The site on Mboo_1803, a UPF0215 protein from Methanomicrobiales, posed a mixed chemical problem. A largely nonpolar helix face, rimmed with charged side chains, lay beside a strand with exposed backbone groups, so a binder had to cover greasy surface without stranding polar atoms. All structures and binding effects described here were computed, and none was measured.

Target sequence: MHLQKKGLRVLGIADSYSGREHSILAGIVMRRDLVIDGTAFSQVTVGGMDATEGVLTLIRALDRRDINAIFLSGCVIAFFNIIDPRRVQECTGLPVICVSYEESFGLEGDIRHHFPGDTKRRDAYRSLGERIPHTHPNGQMVFIRSWGIGFCEAAQLCSAFTSEGKIPEPLRVARISARAVHEFTRRADTGTGGDAADSLASSGEFISGKDDK

Starting minibinder, 68 residues: SDDEEFLEELKKELGKVSTEEEQKEAFAKELTKYFVKKGYFKKKKKPSKKEKEILSEKIKKGFKFLNN

Backbone model:
């Protein structure tokens, strides 16, 4: 993949949930010059194992043929809902780059605690493999997993889409867009008694590093 | 911050409309304004009204919820 290619486009996908049954996935199509020319949304179950289908549904809704790579903001989203990035890569034919932001001892203990006896979920988590640290030119550090693309190229692409801080711009915008859809969903729920709970759940939406090792 | 201002303005505009289609339209318009303000729409000149309408229509087309 050539970083300076005209028409280079990536899809950034991030989740947002508010402590409700469903989490929102947002997808942002962004050009190398950081122009946005596509969006799509889907939803997944908080605490479920439908994250891969939510990602694939979002990609199909975009109906694009000009995307060159997929960025995921974490592979473990929506309360231990685990994306299968190899399957995403195989179904789409596109490189998949999972970015997370914090050091972690891993989530296996947390999965055993919250989902005792769920061997399928633990196996899905283990299959993600180890994260590789990458330091952006600005000195900020992220952690990368990749499929269908080597680490060096994935890291270069990640930094190419990062303006300030450590979060690649398509992922940062996907996160705020997912949060925005909650305002739409929250209004439909008539707002009854949910404000404090929504506020607490929303505070967990900014950074997904604790949900991903 | 621009993000919190965006979310506050979106909440206000959604409160002015009642149908799902009107809410999708308001969402697309507000997200388009946010993209313009943040420079995600060609920085070297201000986008025209037609260019903003095109982006807003693309946002509306991508707005999909699955059943549950």

At the start, binder Phe6, Leu7 and Phe27 covered the target helix around Ile176 and Ala180, while binder Tyr40 and Gly62 made backbone hydrogen bonds with target Ile36 and Phe41, respectively.

## Mutant 1: Phe65Val

The calculation favored Phe65Val, in binder helix 3. The phenylalanine had found no lasting contact, whereas valine rested against target Thr57 and Ala61, suggesting that a compact side chain fitted better here. Although binder Tyr34 lost its hydrogen bond to target Arg172, this mutant became the current lead.

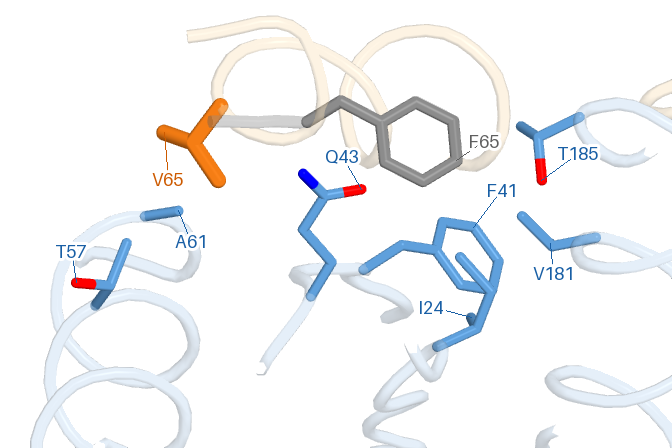
Phe65Val near target Phe41, Thr57 and Ala61, with the old side chain gray, the new one orange and target residues blue. Dashes in these pictures mark polar contacts in a single prediction; the text counts only contacts that most of the models share.

## Mutant 2: Gly62Phe

Gly62Phe, also in helix 3, gave a far poorer predicted binder than the current lead. The ring reached target Phe41, Ser42 and Val181, but the backbone hydrogen bond to Phe41 vanished, and binder Phe63 lost hold of target Phe41 and Val181. The added bulk probably crowded out its neighbor.

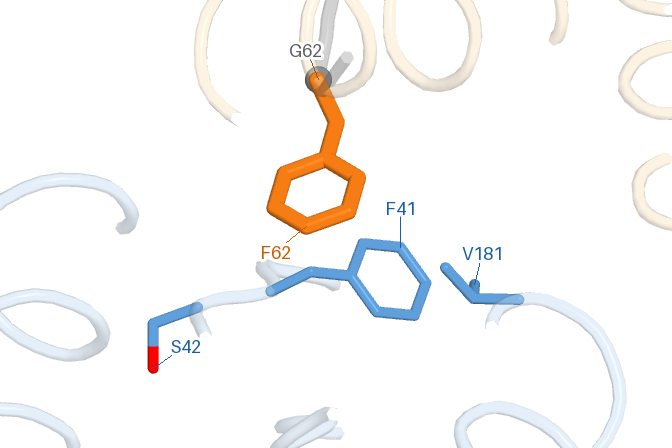
Gly62Phe with target Phe41, Ser42 and Val181, the old binder overlaid on the new pose.

## Mutant 3: Lys58Asp

With Lys58Asp in helix 3, the modelled interaction got weaker. Lysine had only grazed target Asp37 and Thr39. Aspartate hydrogen-bonded to the Thr39 backbone, but binder Gly62, Phe27 and Phe63 all lost their contacts with target Phe41, apparently too high a price.

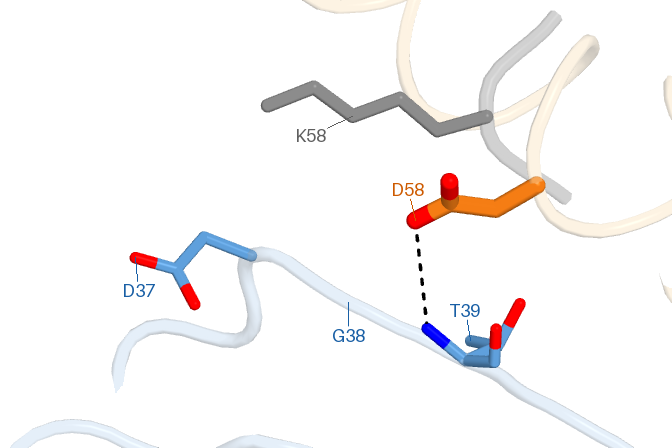
Lys58Asp beside target Asp37, Gly38 and Thr39.

## Mutant 4: Gly62Asn

Gly62Asn was predicted to diminish binding. Asparagine lay against target Thr39 and bonded to its backbone, replacing glycine's backbone bond to target Phe41. Binder Lys64 and Val65 also lost their packing against target Ala61 and Thr57, as though the side chain had nudged the helix aside.

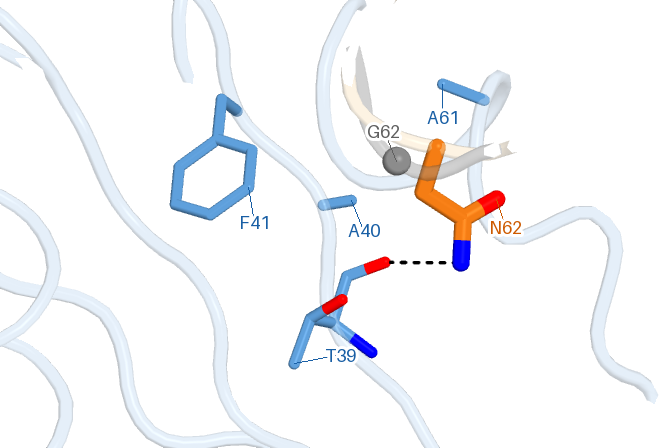
Gly62Asn near target Thr39, Phe41 and Ala61.

## Mutant 5: Phe35Tyr

Phe35Tyr, in helix 2, was disfavored by the calculation. The ring stayed against target Ile36, Thr39 and Val173, and its hydroxyl bonded to Ser177. However, binder Phe63 and Lys64 no longer packed against target Phe41 and Ala61. The new bond may not have repaid those losses and the cost of burying a hydroxyl.

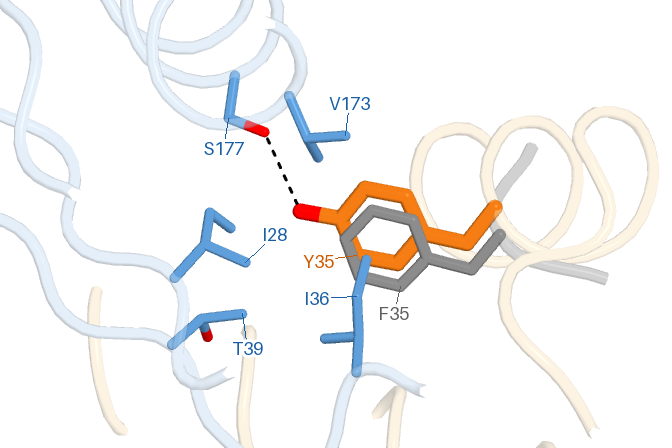
Phe35Tyr among target Ile36, Thr39, Val173 and Ser177.

## Mutant 6: Ser18Glu

Ser18Glu left predicted binding about the same and was not kept. Neither residue at this loop position made lasting contact with the target, so the added charge had no evident partner.

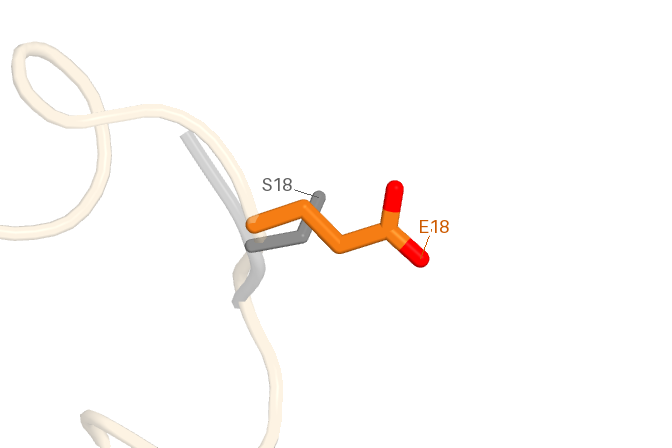
Ser18Glu, with no target residue near enough to draw.

## Mutant 7: Gly62Ala

The modelled interaction weakened with Gly62Ala. Alanine touched target Phe41 but lost the backbone bond to it, and binder residues 63 to 65 each gave up packing. Large, polar and small replacements had all broken this bond, suggesting that glycine allowed the backbones to approach closely enough.

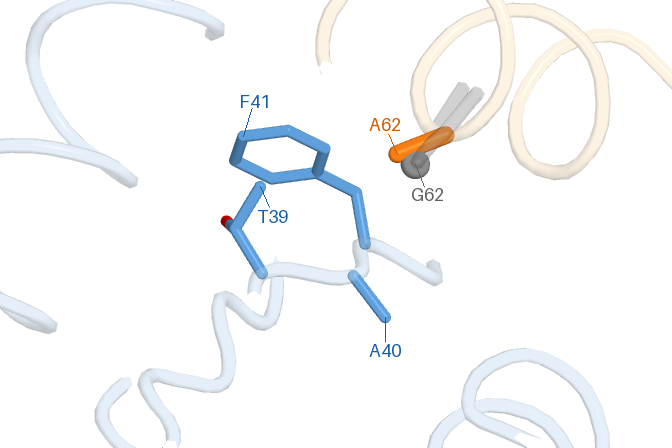
Gly62Ala beside target Thr39, Ala40 and Phe41.

## Mutant 8: Lys43Gln

The loop edit Lys43Gln made a poorer predicted binder. Lysine had lain against target Asp33, whereas glutamine only brushed Asp33 and Val35. Removing a positive charge beside an acidic residue plausibly mattered, although no salt bridge had been seen.

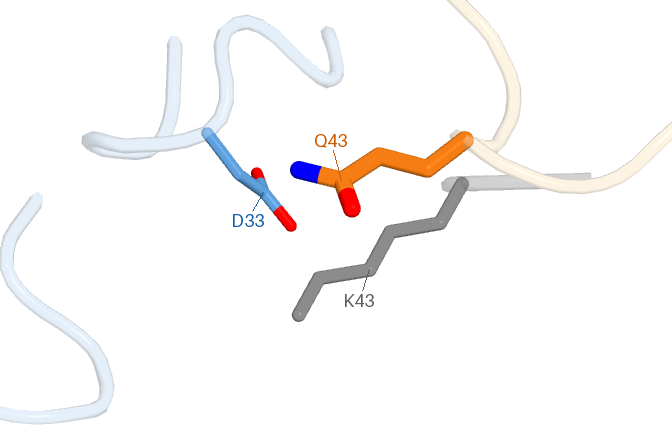
Lys43Gln next to target Asp33.

## Mutant 9: Lys42Val

Lys42Val, in the same loop, was predicted to diminish binding. Lysine had made glancing contact with target Val35, and valine made no lasting contact. So small a difference did not explain the result.

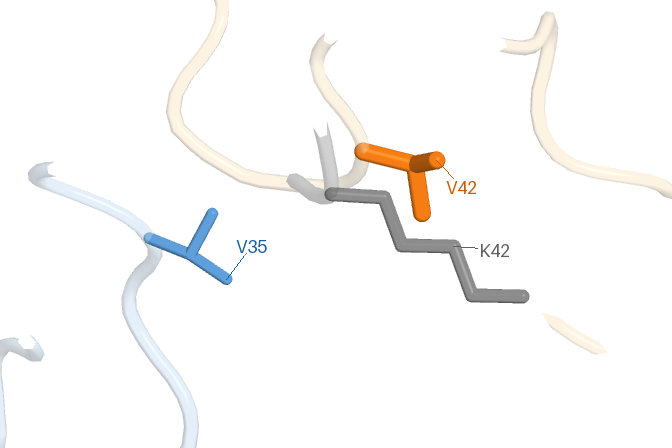
Lys42Val near target Val35.

## Mutant 10: Phe41Tyr

The calculation was roughly indifferent to Phe41Tyr in the binder's loop. Either ring merely skimmed target Val35. Binder Tyr34 regained its hydrogen bond to target Arg172 without evident benefit, and the edit was not kept.

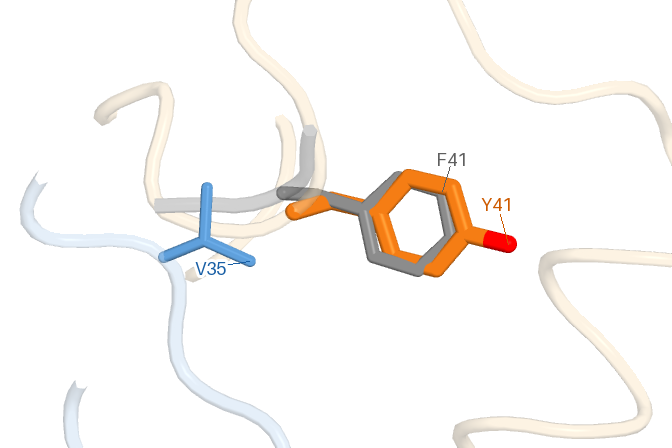
Binder Phe41Tyr beside target Val35.

## Mutant 11: Phe63Tyr

Phe63Tyr, in helix 3, weakened the modelled interaction. Phenylalanine had nestled among target Phe41, Val181 and Phe184, but tyrosine retained only Phe184, and binder Lys64 and Val65 also lost packing. This nonpolar cluster probably offered a hydroxyl no partner.

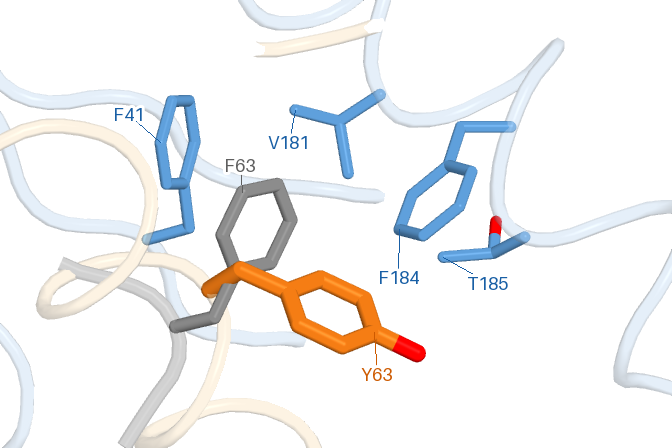
Phe63Tyr with target Phe41, Val181 and Phe184.

## Mutant 12: Lys64Tyr

The calculation disfavored Lys64Tyr, one residue further along. Tyrosine still touched target Ala61 but lacked lysine's hydrogen bond to its backbone, and binder Phe63 left target Phe41. A flexible amine may have reached that backbone more easily than a rigid ring could.

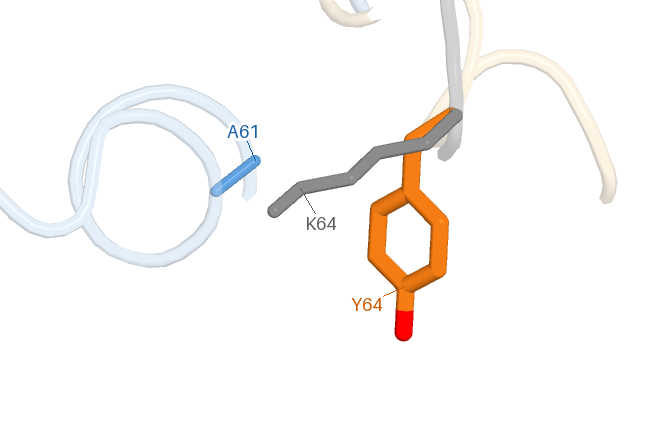
Lys64Tyr beside target Ala61.

## Mutant 13: Lys24Phe

A poorer predicted binder resulted from Lys24Phe in helix 2. The ring settled against target Phe184, which lysine had scarcely reached, and binder Lys11 and Lys58 gained hydrogen bonds. Yet binder Lys64 and Val65 lost their packing against target Ala61 and Thr57, perhaps outweighing those gains. The current lead still carried only Phe65Val.

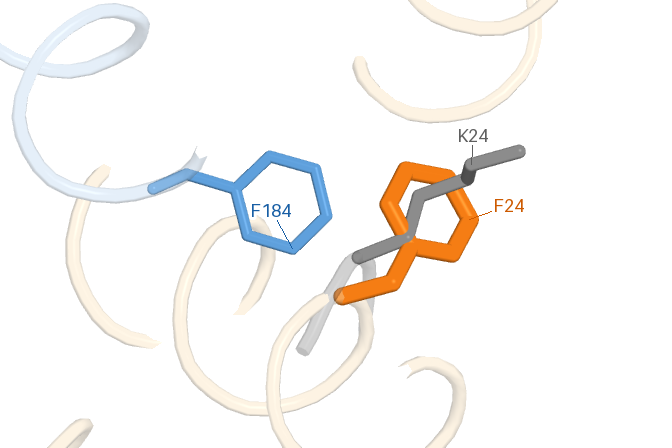
Lys24Phe next to target Phe184.

## Mutant 14: Lys58Phe

Lys58Phe was predicted to boost binding. Where lysine had hardly engaged, the ring lay against target Thr39, Phe41 and Ser177, probably burying surface between the target's strand and helix. The binder shifted: its Lys50 formed a salt bridge with target Asp37, its Phe27 moved from target Phe41 to Phe184, and its Phe35 left target Thr39 and Val173. The edit joined Phe65Val in the current lead.

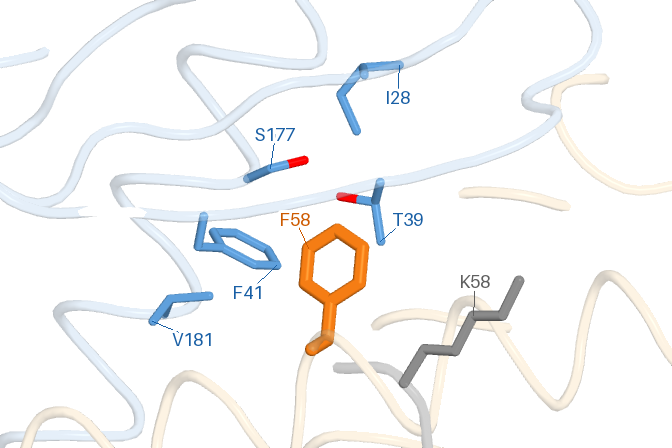
Lys58Phe with target Thr39, Phe41 and Ser177, the old binder overlaid on the new pose.

## Mutant 15: Gly39Met

With the loop edit Gly39Met, the modelled interaction got much weaker. Glycine had just skirted target Leu34 and Val35, while methionine pressed against Val35 and Ile36. The binder moved, and its Tyr40 lost both the backbone bond to target Ile36 and contact with target Met30. Glycine may have permitted a loop shape that held Tyr40 in place.

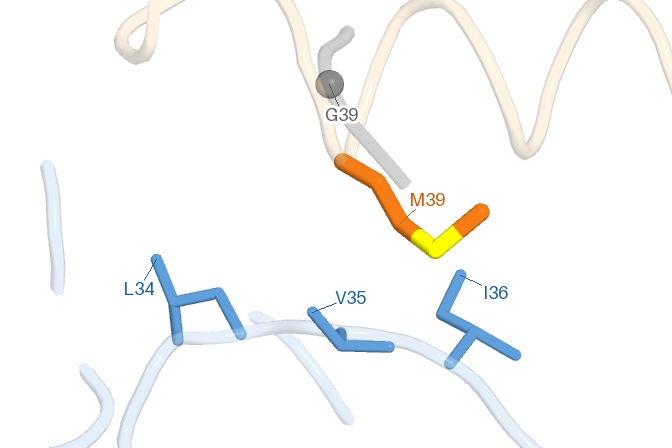
Gly39Met beside target Leu34, Val35 and Ile36.

## Mutant 16: Phe58Arg

Phe58Arg was disfavored relative to the current lead. Arginine bonded to the backbone of target Asp37 but gave up the ring's contacts with Thr39, Phe41 and Ser177. The pose changed, and binder Lys50 lost its salt bridge. Together with lysine and aspartate, this suggested that charged side chains suited the position less well than a nonpolar ring.

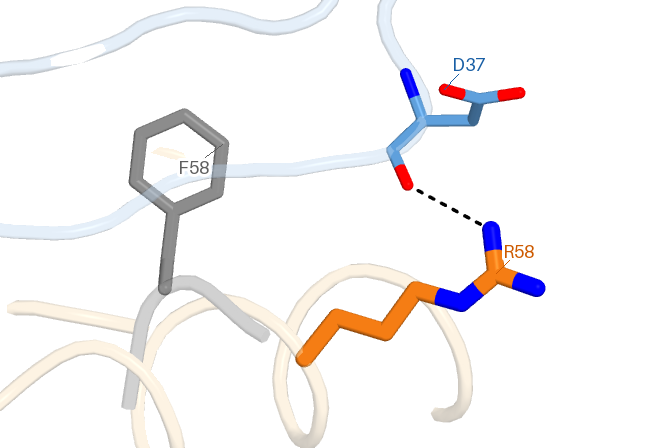
Phe58Arg near target Asp37, the old binder overlaid on the new pose.

## Mutant 17: Ser18Glu

Ser18Glu, now made on the lead containing Phe58, had no appreciable effect on predicted binding. The loop residue again found no steady partner. Binder Leu66 exchanged target Ala188 for Ile24, and the current lead stayed as it was.

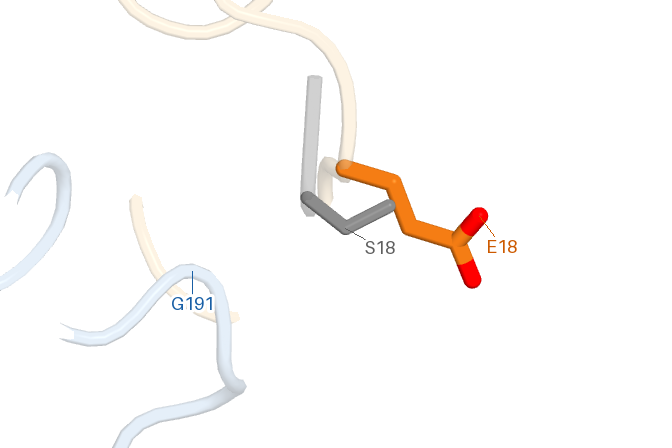
Ser18Glu with target Gly191.

## Mutant 18: Leu66Arg

Leu66Arg, near the end of helix 3, gave a better predicted binder and was kept. Leucine had touched target Thr185, Ala188 and Asp189. Arginine instead lay along Val181, His182, Phe184 and Arg186, hydrogen-bonding to the backbones of His182 and Phe184. It may have capped exposed carbonyls at the end of the target helix, offsetting the nearby positive charge of Arg186. Binder Glu20 also gained a salt bridge to target Arg187, and binder Gln23 and Lys61 bonded to the target backbone, while binder Leu14 and Ile54 lost some packing.

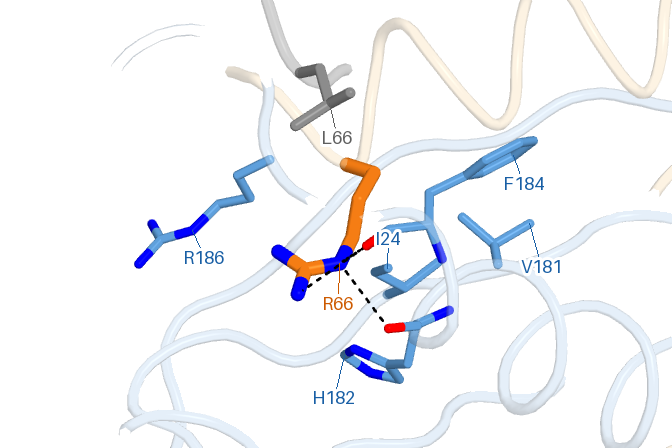
Leu66Arg with target Val181, His182, Phe184 and Arg186, the old binder overlaid on the new pose.

## The final design

The best design was Phe65Val + Lys58Phe + Leu66Arg, a far better predicted binder than the start, with a confidently modelled interface.

Final sequence: SDDEEFLEELKKELGKVSTEEEQKEAFAKELTKYFVKKGYFKKKKKPSKKEKEILSEFIKKGFKVRNN

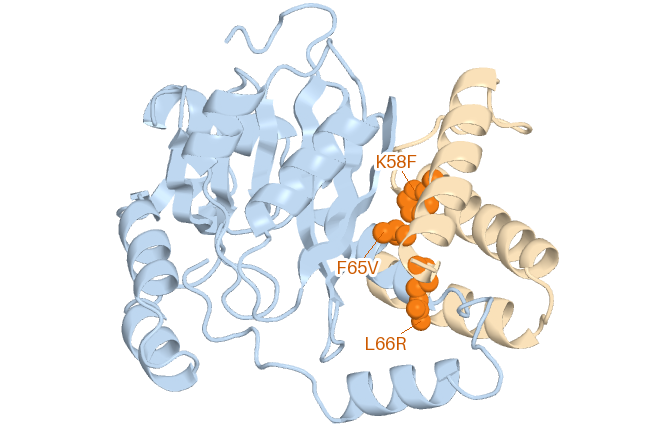
The final complex, with the target pale blue, the binder pale orange and the side chains from Phe65Val + Lys58Phe + Leu66Arg as orange spheres.

## What the target wanted

The predictions favored a nonpolar core edged with backbone hydrogen bonds and salt bridges. Binder Phe6, Leu7 and Phe27 covered the target helix, and binder Tyr40 held target Ile36, though none of these was edited. Among the tested binder positions, the preferences were an aromatic ring at 58, phenylalanine over tyrosine at 35 and 63, and lysine at 24, 42, 43 and 64. Arginine at 66 reached the target backbone, and compact valine at 65 ended up against target Ile24 and residues 41 to 43.

The calculation disfavored replacing binder Gly39 or Gly62, although the latter was tested only before the pose shifted and its backbone bond was absent from the final interface. It also disfavored hydroxyls on the core rings, charge at position 58, and new contacts that cost an existing backbone pairing.